Biochemist: A tryptophan sits just ahead of the two active-site cysteines in our target, a thioredoxin from Mycoplasmatota. The binder is a 93-residue miniprotein.

Target sequence: MNKNDNLNLRLIDFYAEWCGPCKVVAKMLEEISGQLTDVVFEKMNVDEDRDSVKNLGITSIPTVILFKNGVEVGRKVGFVFKDVLIAWINDFRN

Starting binder: QSEKFLGGSYFNMILPIKRDGKTHALYGRVKKEGDRWVADVYFRPNAKSDAEIYTPPFRPLPKDVLLKKDLEAKTLEEIMEKVEKAFEEFIAQ

A model of the two together, with the target as the first chain:
């Protein structure tokens, strides 16, 4: 379904429309997605899927969660710089 | 908006750094107060894990060292730039 060999690497950006810092993270992730085309980037509006947010234990936004083979391998709460985020994602790429 | 989530009006800016064979982190604790943004910048020595670095509590830990207090700006972009500058100044030392 996904167009990359790393179909199992998925990053989800948890946000809300009322969250200013979330917009900054989303713009950064859009830029990164153009560079890391083998990673699936998705967004989840926390106001639209409260069950997923609760099940993942998300209590603060922005939060970015990285999944490999459907299993969470890590998360970043708040803002990290673009180069840091790319390096983090690359640690799980093959 | 709702009191259900922290964020939107506060968040941490996070920059891990390597120094003397150890991993440390710089944090900007950014908060909106009324019509302006404020931030404190602190240094966290010797972070032990990725979780400690990337999922920190909003409040500082006892080992944290305050570097800048009460940075302020009118906009989110401006306060983030001030925090980034404070990070750069620390690293340049």

Structural biologist: Every structure and effect here is a prediction, with no binding measurements behind it. Mutations are always in the binder, and the residues they contact are the target's.

Biochemist: Take phenylalanine in place of Tyr10, serine in place of Asn12 and Tyr54, and tyrosine in place of Phe87.

Structural biologist: Tyr10 grazes Ile61, Asn12 pairs backbones with Phe79, and Phe87 rests on Phe81. Tyr54 covers Lys76, Val80 and Val84 and pairs backbones with Val77. This variant is expected to be a much weaker binder, with no reliable pose. Losing the broad ring at 54 may contribute.

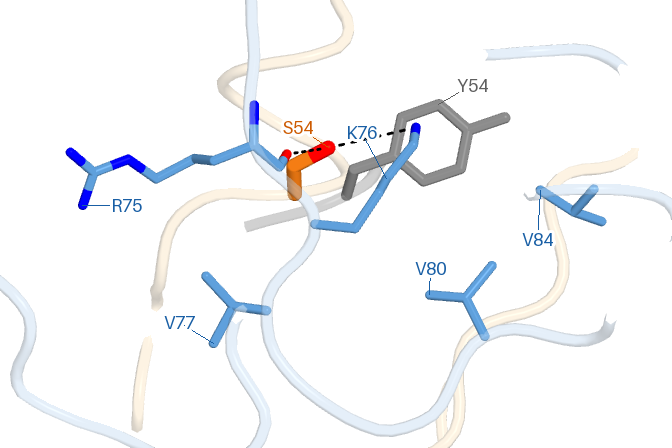
Serine in place of Tyr54 near Lys76, Val77 and Val80, with the old side chain gray, the new one orange and target residues blue. Here and below, any dashes link polar atoms that lie close in one sampled model; a bond that most other predictions lack is treated as absent in the text.

Biochemist: What about tryptophan in place of Phe5, phenylalanine in place of Leu6 and alanine in place of Leu76?

Structural biologist: Phe5 lies against Trp18, Val46, Val53, Ile58 and Thr59. Leu6 touches Ser60 and makes backbone hydrogen bonds with Thr59 and Ile61, while Leu76 covers Gly20 and Pro21. The mutations are predicted to weaken binding greatly, and no trustworthy complex emerges. Larger rings may crowd the loop, and alanine offers little cover.

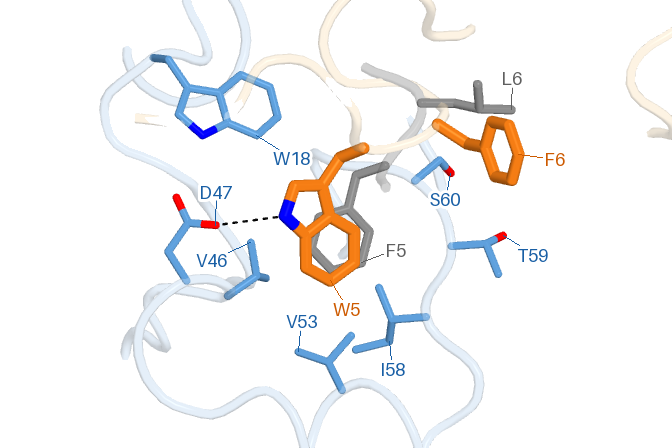
Tryptophan in place of Phe5 and phenylalanine in place of Leu6, near Trp18, Thr59 and Ser60.

Biochemist: And tyrosine in place of Lys4, isoleucine in place of Phe5, threonine in place of Leu6 and leucine in place of Phe11?

Structural biologist: Besides those loop contacts, Lys4 brushes Thr59, and Phe11 sits on Pro21 and Phe79. Binding is predicted to weaken. Thr6 adds hydrogen bonds to Thr59 and Ser60, and Leu11 keeps both partners, but Ile5 leaves Trp18 and the binder's Leu76 leaves Gly20. Perhaps polar gains cannot repay the lost packing.

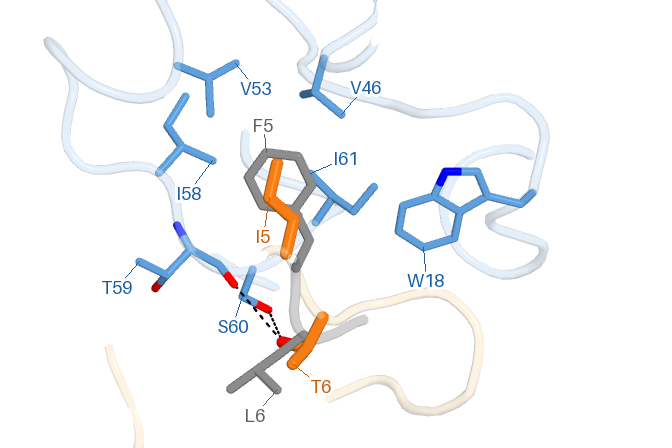
Isoleucine in place of Phe5 and threonine in place of Leu6, near Trp18, Val46 and Ser60.

Biochemist: Suppose we put glutamine in place of Asn12 and lysine in place of Glu84.

Structural biologist: Asn12 pairs with Phe79, and Glu84 leans on Phe81. The variant is expected to be a weaker binder. Both contacts survive, but the binder's Leu6 loses its bond to Thr59 and its Thr55 leaves Arg75. The cause is unclear.

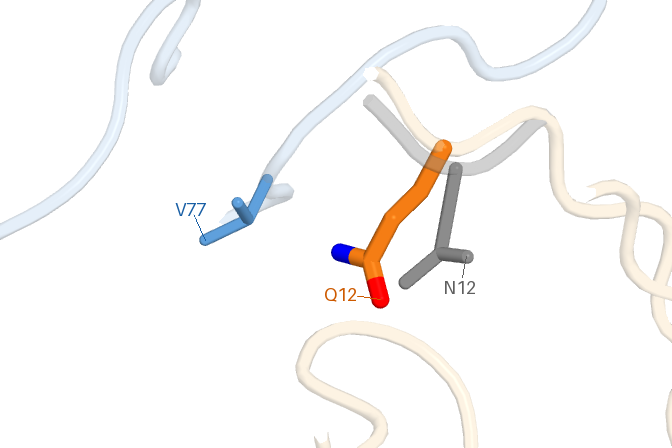
Glutamine in place of Asn12, near Val77.

Biochemist: How about valine in place of Ile14 and phenylalanine in place of Tyr54?

Structural biologist: Both touch Val80, and their backbones bond to Phe79 and Val77 respectively. These mutations are predicted to weaken binding. Val14 no longer reaches Val80, and Phe54 loses Val84 and the Val77 bond, which may loosen this edge.

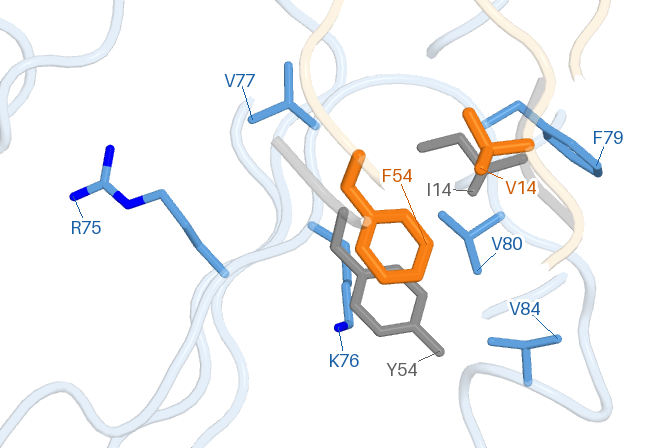
Phenylalanine in place of Tyr54 and valine in place of Ile14, near Val77, Val80 and Val84.

Biochemist: Consider threonine in place of Ile14 and Val38, histidine in place of Tyr54 and lysine in place of Glu84.

Structural biologist: Val38 has no lasting contact, Ile14 and Tyr54 share Val80, and Glu84 meets Phe81. This is expected to be a stronger binder and becomes the best design so far. His54 packs on Val77 and hydrogen-bonds to its backbone, while the binder's Asp50 gains a salt bridge to Lys76. Those gains plausibly outweigh leaving Val80, though no mutation is tested alone.

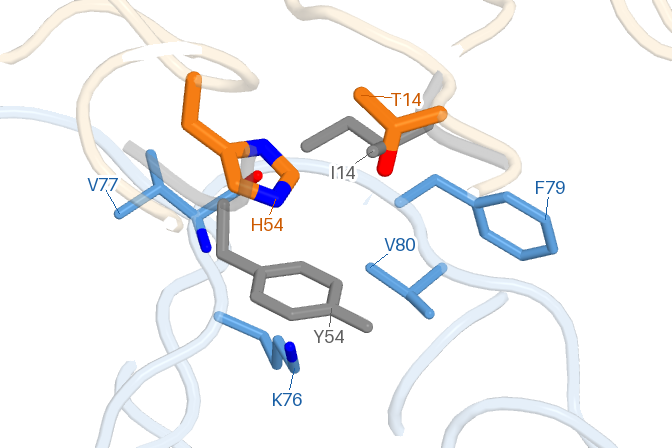
Histidine in place of Tyr54 and threonine in place of Ile14, near Lys76, Val77 and Phe79, with the old binder laid onto the new pose.

Biochemist: From there, what of alanine in place of Met13, phenylalanine in place of Leu15 and leucine in place of Phe58?

Structural biologist: Met13 touches Phe79 and Phe81, Leu15 touches Phe81, and Phe58 has no steady partner. A large weakening of binding is predicted, with no dependable pose. Alanine probably leaves a gap against the target's rings, and Phe15 may fit poorly.

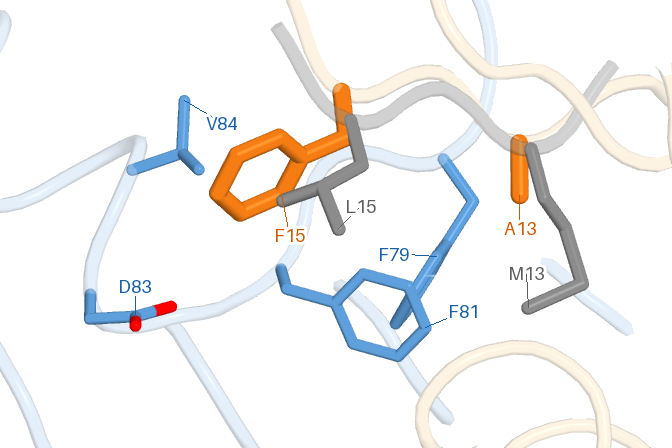
Alanine in place of Met13 and phenylalanine in place of Leu15, near Phe79 and Phe81.

Biochemist: Then phenylalanine in place of Ser9, lysine in place of Tyr10 and glutamine in place of Asn12?

Structural biologist: Only Asn12 has a steady contact, its pairing with Phe79. The combination is predicted to strengthen binding, so it becomes the best design so far. Gln12 keeps that pairing and also bonds to the Val77 backbone, presumably through its extra length, although it made no such bond in the earlier variant. Phe9 and Lys10 only skim the target. The binder's Glu3 now meets Trp18, and its Phe58 meets Val77.

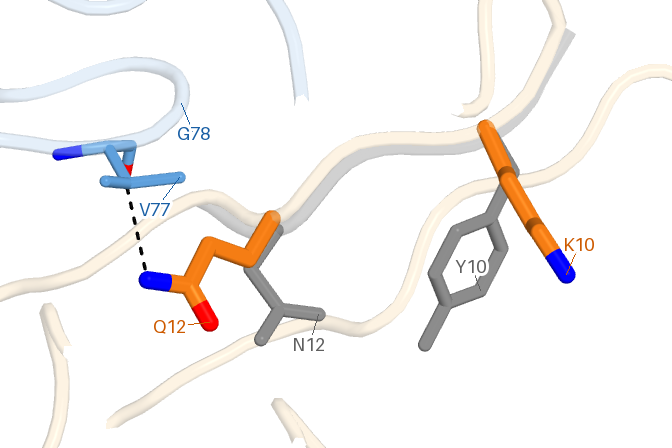
Glutamine in place of Asn12 and lysine in place of Tyr10, with Val77 and Gly78.

Biochemist: What follows from methionine in place of Arg29, lysine in place of Ala51 and glutamate in place of Pro57?

Structural biologist: None holds a target contact. The variant is expected to be a far weaker binder. The new residues make none either, but the binder's Gln12 and His54 both lose their bonds to Val77. Mutations flanking His54 may disturb its placement.

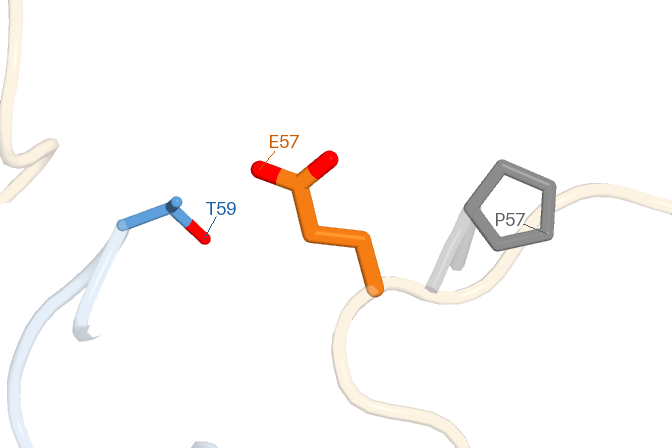
Glutamate in place of Pro57, near Thr59, with the old binder laid onto the new pose.

Biochemist: And leucine in place of Phe43 with valine in place of Ala47?

Structural biologist: Neither steadily touches the target. The pair is predicted to strengthen binding and is carried into the best design so far. Both positions stay off the interface, so the contacts offer no explanation; the binder's own packing may change.

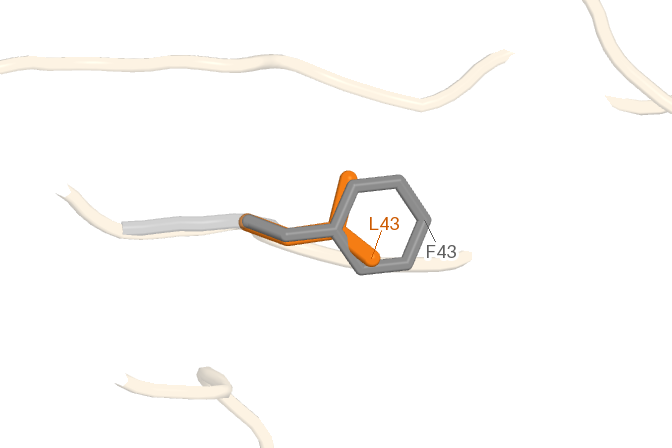
Leucine in place of Phe43, with no target residue close enough to draw.

Biochemist: Take leucine in place of Gln1, lysine in place of Phe9 and arginine in place of Met80.

Structural biologist: Gln1 is free, Phe9 now lies on Trp18, Cys19 and Pro21, and Met80 covers Val24 and Phe79. This is expected to be a much weaker binder, and its placement is uncertain. Charges probably suit these nonpolar surfaces badly.

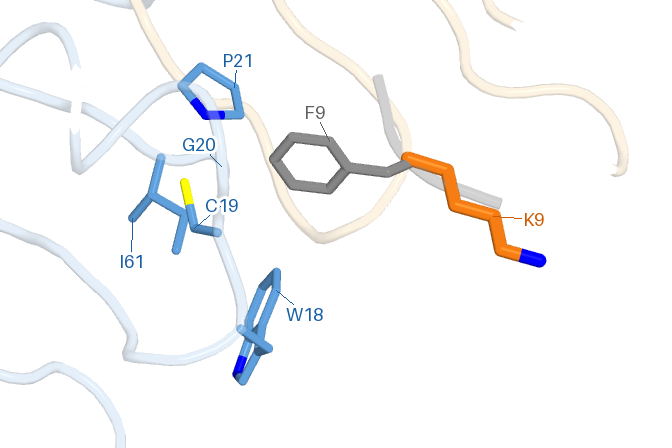
Lysine in place of Phe9, near Trp18, Cys19 and Pro21, laid onto the earlier pose.

Biochemist: What about glutamine in place of Phe11 and leucine in place of Phe87?

Structural biologist: Phe11 spans Pro21 and Phe79, and Phe87 meets Phe81. Binding is predicted to weaken sharply, without a credible pose. Either ring could matter, since flat, nonpolar faces suit proline and phenylalanine partners.

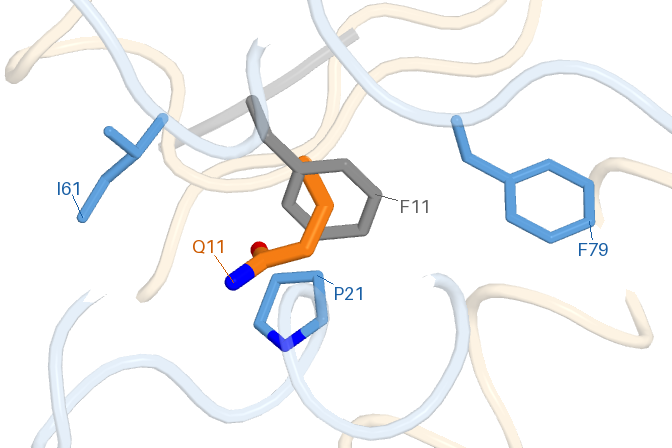
Glutamine in place of Phe11, near Pro21 and Phe79, laid onto the earlier pose.

Biochemist: Suppose leucine in place of Glu3, arginine in place of Lys4, methionine in place of Phe11 and tyrosine in place of Phe87.

Structural biologist: Glu3 and Lys4 rest on Trp18, and the two rings sit as before. The expectation is a far weaker binder. Arg4 gains a salt bridge to Asp47, and Met11 and Tyr87 keep their partners, but Leu3 leaves Trp18 and the binder's Leu76 slips off Gly20. Similar contacts may conceal a poorer fit.

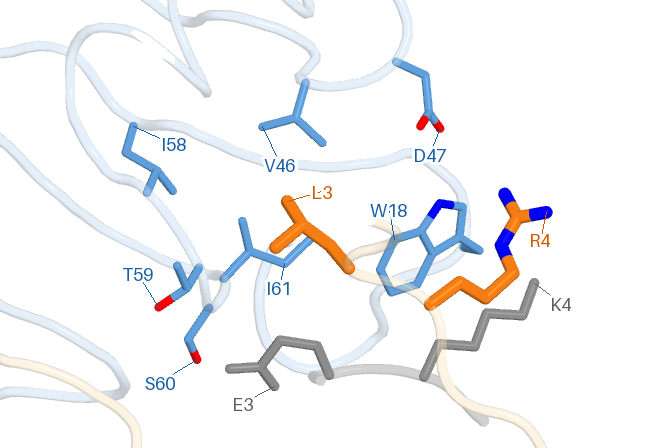
Leucine in place of Glu3 and arginine in place of Lys4, near Trp18 and Asp47, with the old binder laid onto the new pose.

Biochemist: How does glutamine in place of Phe9 fare with tyrosine in place of His54?

Structural biologist: Phe9 covers the active-site loop, while His54 touches Lys76 and bonds to Val77. The mutations are predicted to weaken binding. Gln9 makes no lasting contact, Tyr54 reaches Val80, and the binder shifts, losing the bond from its Gln12 to Val77. The larger ring may displace it.

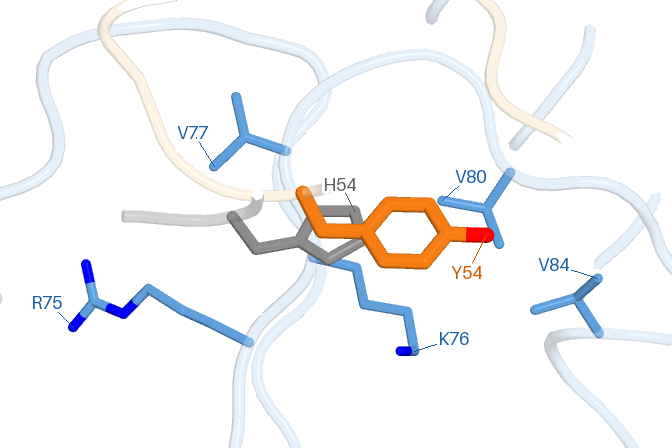
Tyrosine in place of His54, near Lys76, Val77 and Val80.

Biochemist: And arginine in place of Gln1 with histidine in place of Phe9?

Structural biologist: Only Phe9 has partners: Trp18, Cys19 and Pro21. Binding is predicted to stay about the same, and the best design so far stands. His9 gives up those contacts, but the binder's Phe5 settles on Trp18 and Thr59, perhaps compensating. So Phe9 looks replaceable.

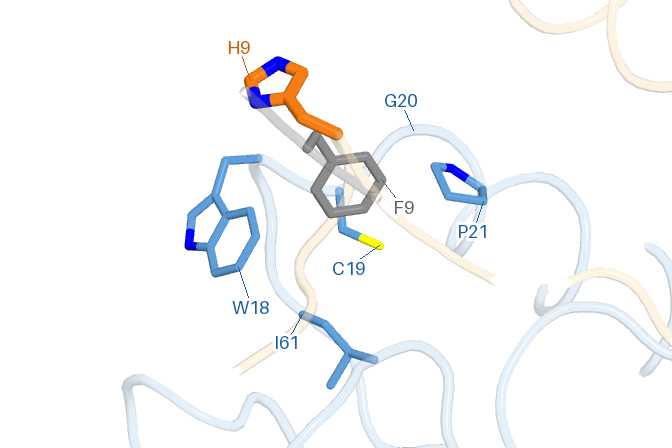
Histidine in place of Phe9, near Trp18, Cys19 and Pro21.

Biochemist: Consider asparagine in place of Gln12, isoleucine in place of Thr14, tyrosine in place of His54 and glutamate in place of Lys84.

Structural biologist: Gln12 and His54 bond to Val77, Thr14 pairs with Phe79, and Lys84 meets Phe81. Restoring these starting residues is predicted to weaken binding greatly. The Phe79 and Phe81 contacts persist, but both bonds to Val77 vanish, a likely cause.

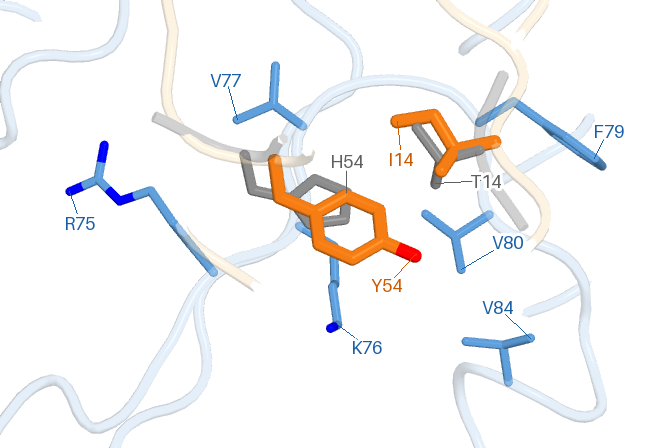
Tyrosine in place of His54 and isoleucine in place of Thr14, near Val77, Phe79 and Val80.

Biochemist: What of serine in place of Phe9, methionine in place of Leu15, aspartate in place of His54 and lysine in place of Phe58?

Structural biologist: Phe9 lies on the active-site loop, Leu15 on Phe81, and the other two on Val77. The variant is expected to be a weaker binder. Met15 keeps Phe81, but Ser9 and Lys58 lose contact and Asp54 hardly reaches the target. The pose moves, and new hydrogen bonds from the binder's Ser2 to Trp18 and Asp47 apparently cannot offset releasing Val77.

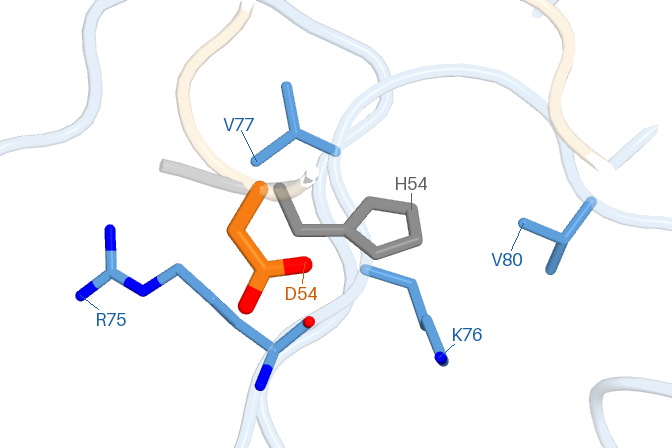
Aspartate in place of His54, near Arg75, Lys76 and Val77.

Biochemist: And asparagine in place of Phe9, lysine in place of Arg19, tyrosine in place of His54 and serine in place of Thr55?

Structural biologist: Arg19 and Thr55 lack steady partners, Phe9 covers the active-site loop, and His54 holds Lys76 and Val77. Weaker binding is predicted. Asn9 loses contact, Tyr54 meets Val80, and the binder moves, breaking the bond from its Gln12 to Val77. That loss accompanies every return to tyrosine here, suggesting histidine fits this arrangement better.

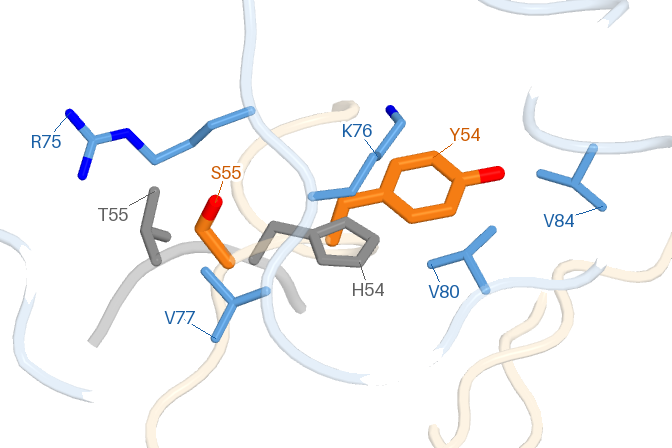
Tyrosine in place of His54 and serine in place of Thr55, near Arg75, Val77 and Val80.

Biochemist: Which design comes out best overall?

Structural biologist: The one carrying Phe9, Lys10, Gln12, Thr14, Thr38, Leu43, Val47, His54 and Lys84. It is expected to be a much stronger binder than the start, and its interface is predicted with confidence.

Its sequence: QSEKFLGGFKFQMTLPIKRDGKTHALYGRVKKEGDRWTADVYLRPNVKSDAEIHTPPFRPLPKDVLLKKDLEAKTLEEIMEKVKKAFEEFIAQ

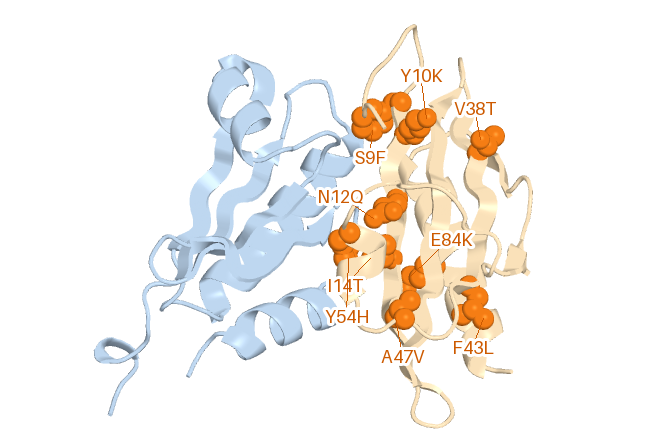
The whole final complex, with the target pale blue, the binder pale orange and side chains that differ from the start as orange spheres.

Biochemist: So what does this target want?

Structural biologist: The predictions favor a binder strand pairing with the backbone of the target's Phe79 through positions 12 and 14, with nonpolar side chains around it. The binder's Phe11, Met13, Leu76 and Met80 cover the target's Gly20, Pro21, Val24 and Phe79, while its Leu15 and Phe87 meet the target's Phe81. They also favor glutamine at binder position 12 and histidine at 54, both hydrogen-bonded to the target's Val77 backbone, with the binder's Asp50 opposite the target's Lys76. The target's Trp18 accepts varied cover.

The predictions argue against shrinking those nonpolar residues or making them polar, replacing the binder's His54, or disturbing its neighbors. Since the mutations always come in groups, each single preference remains an inference.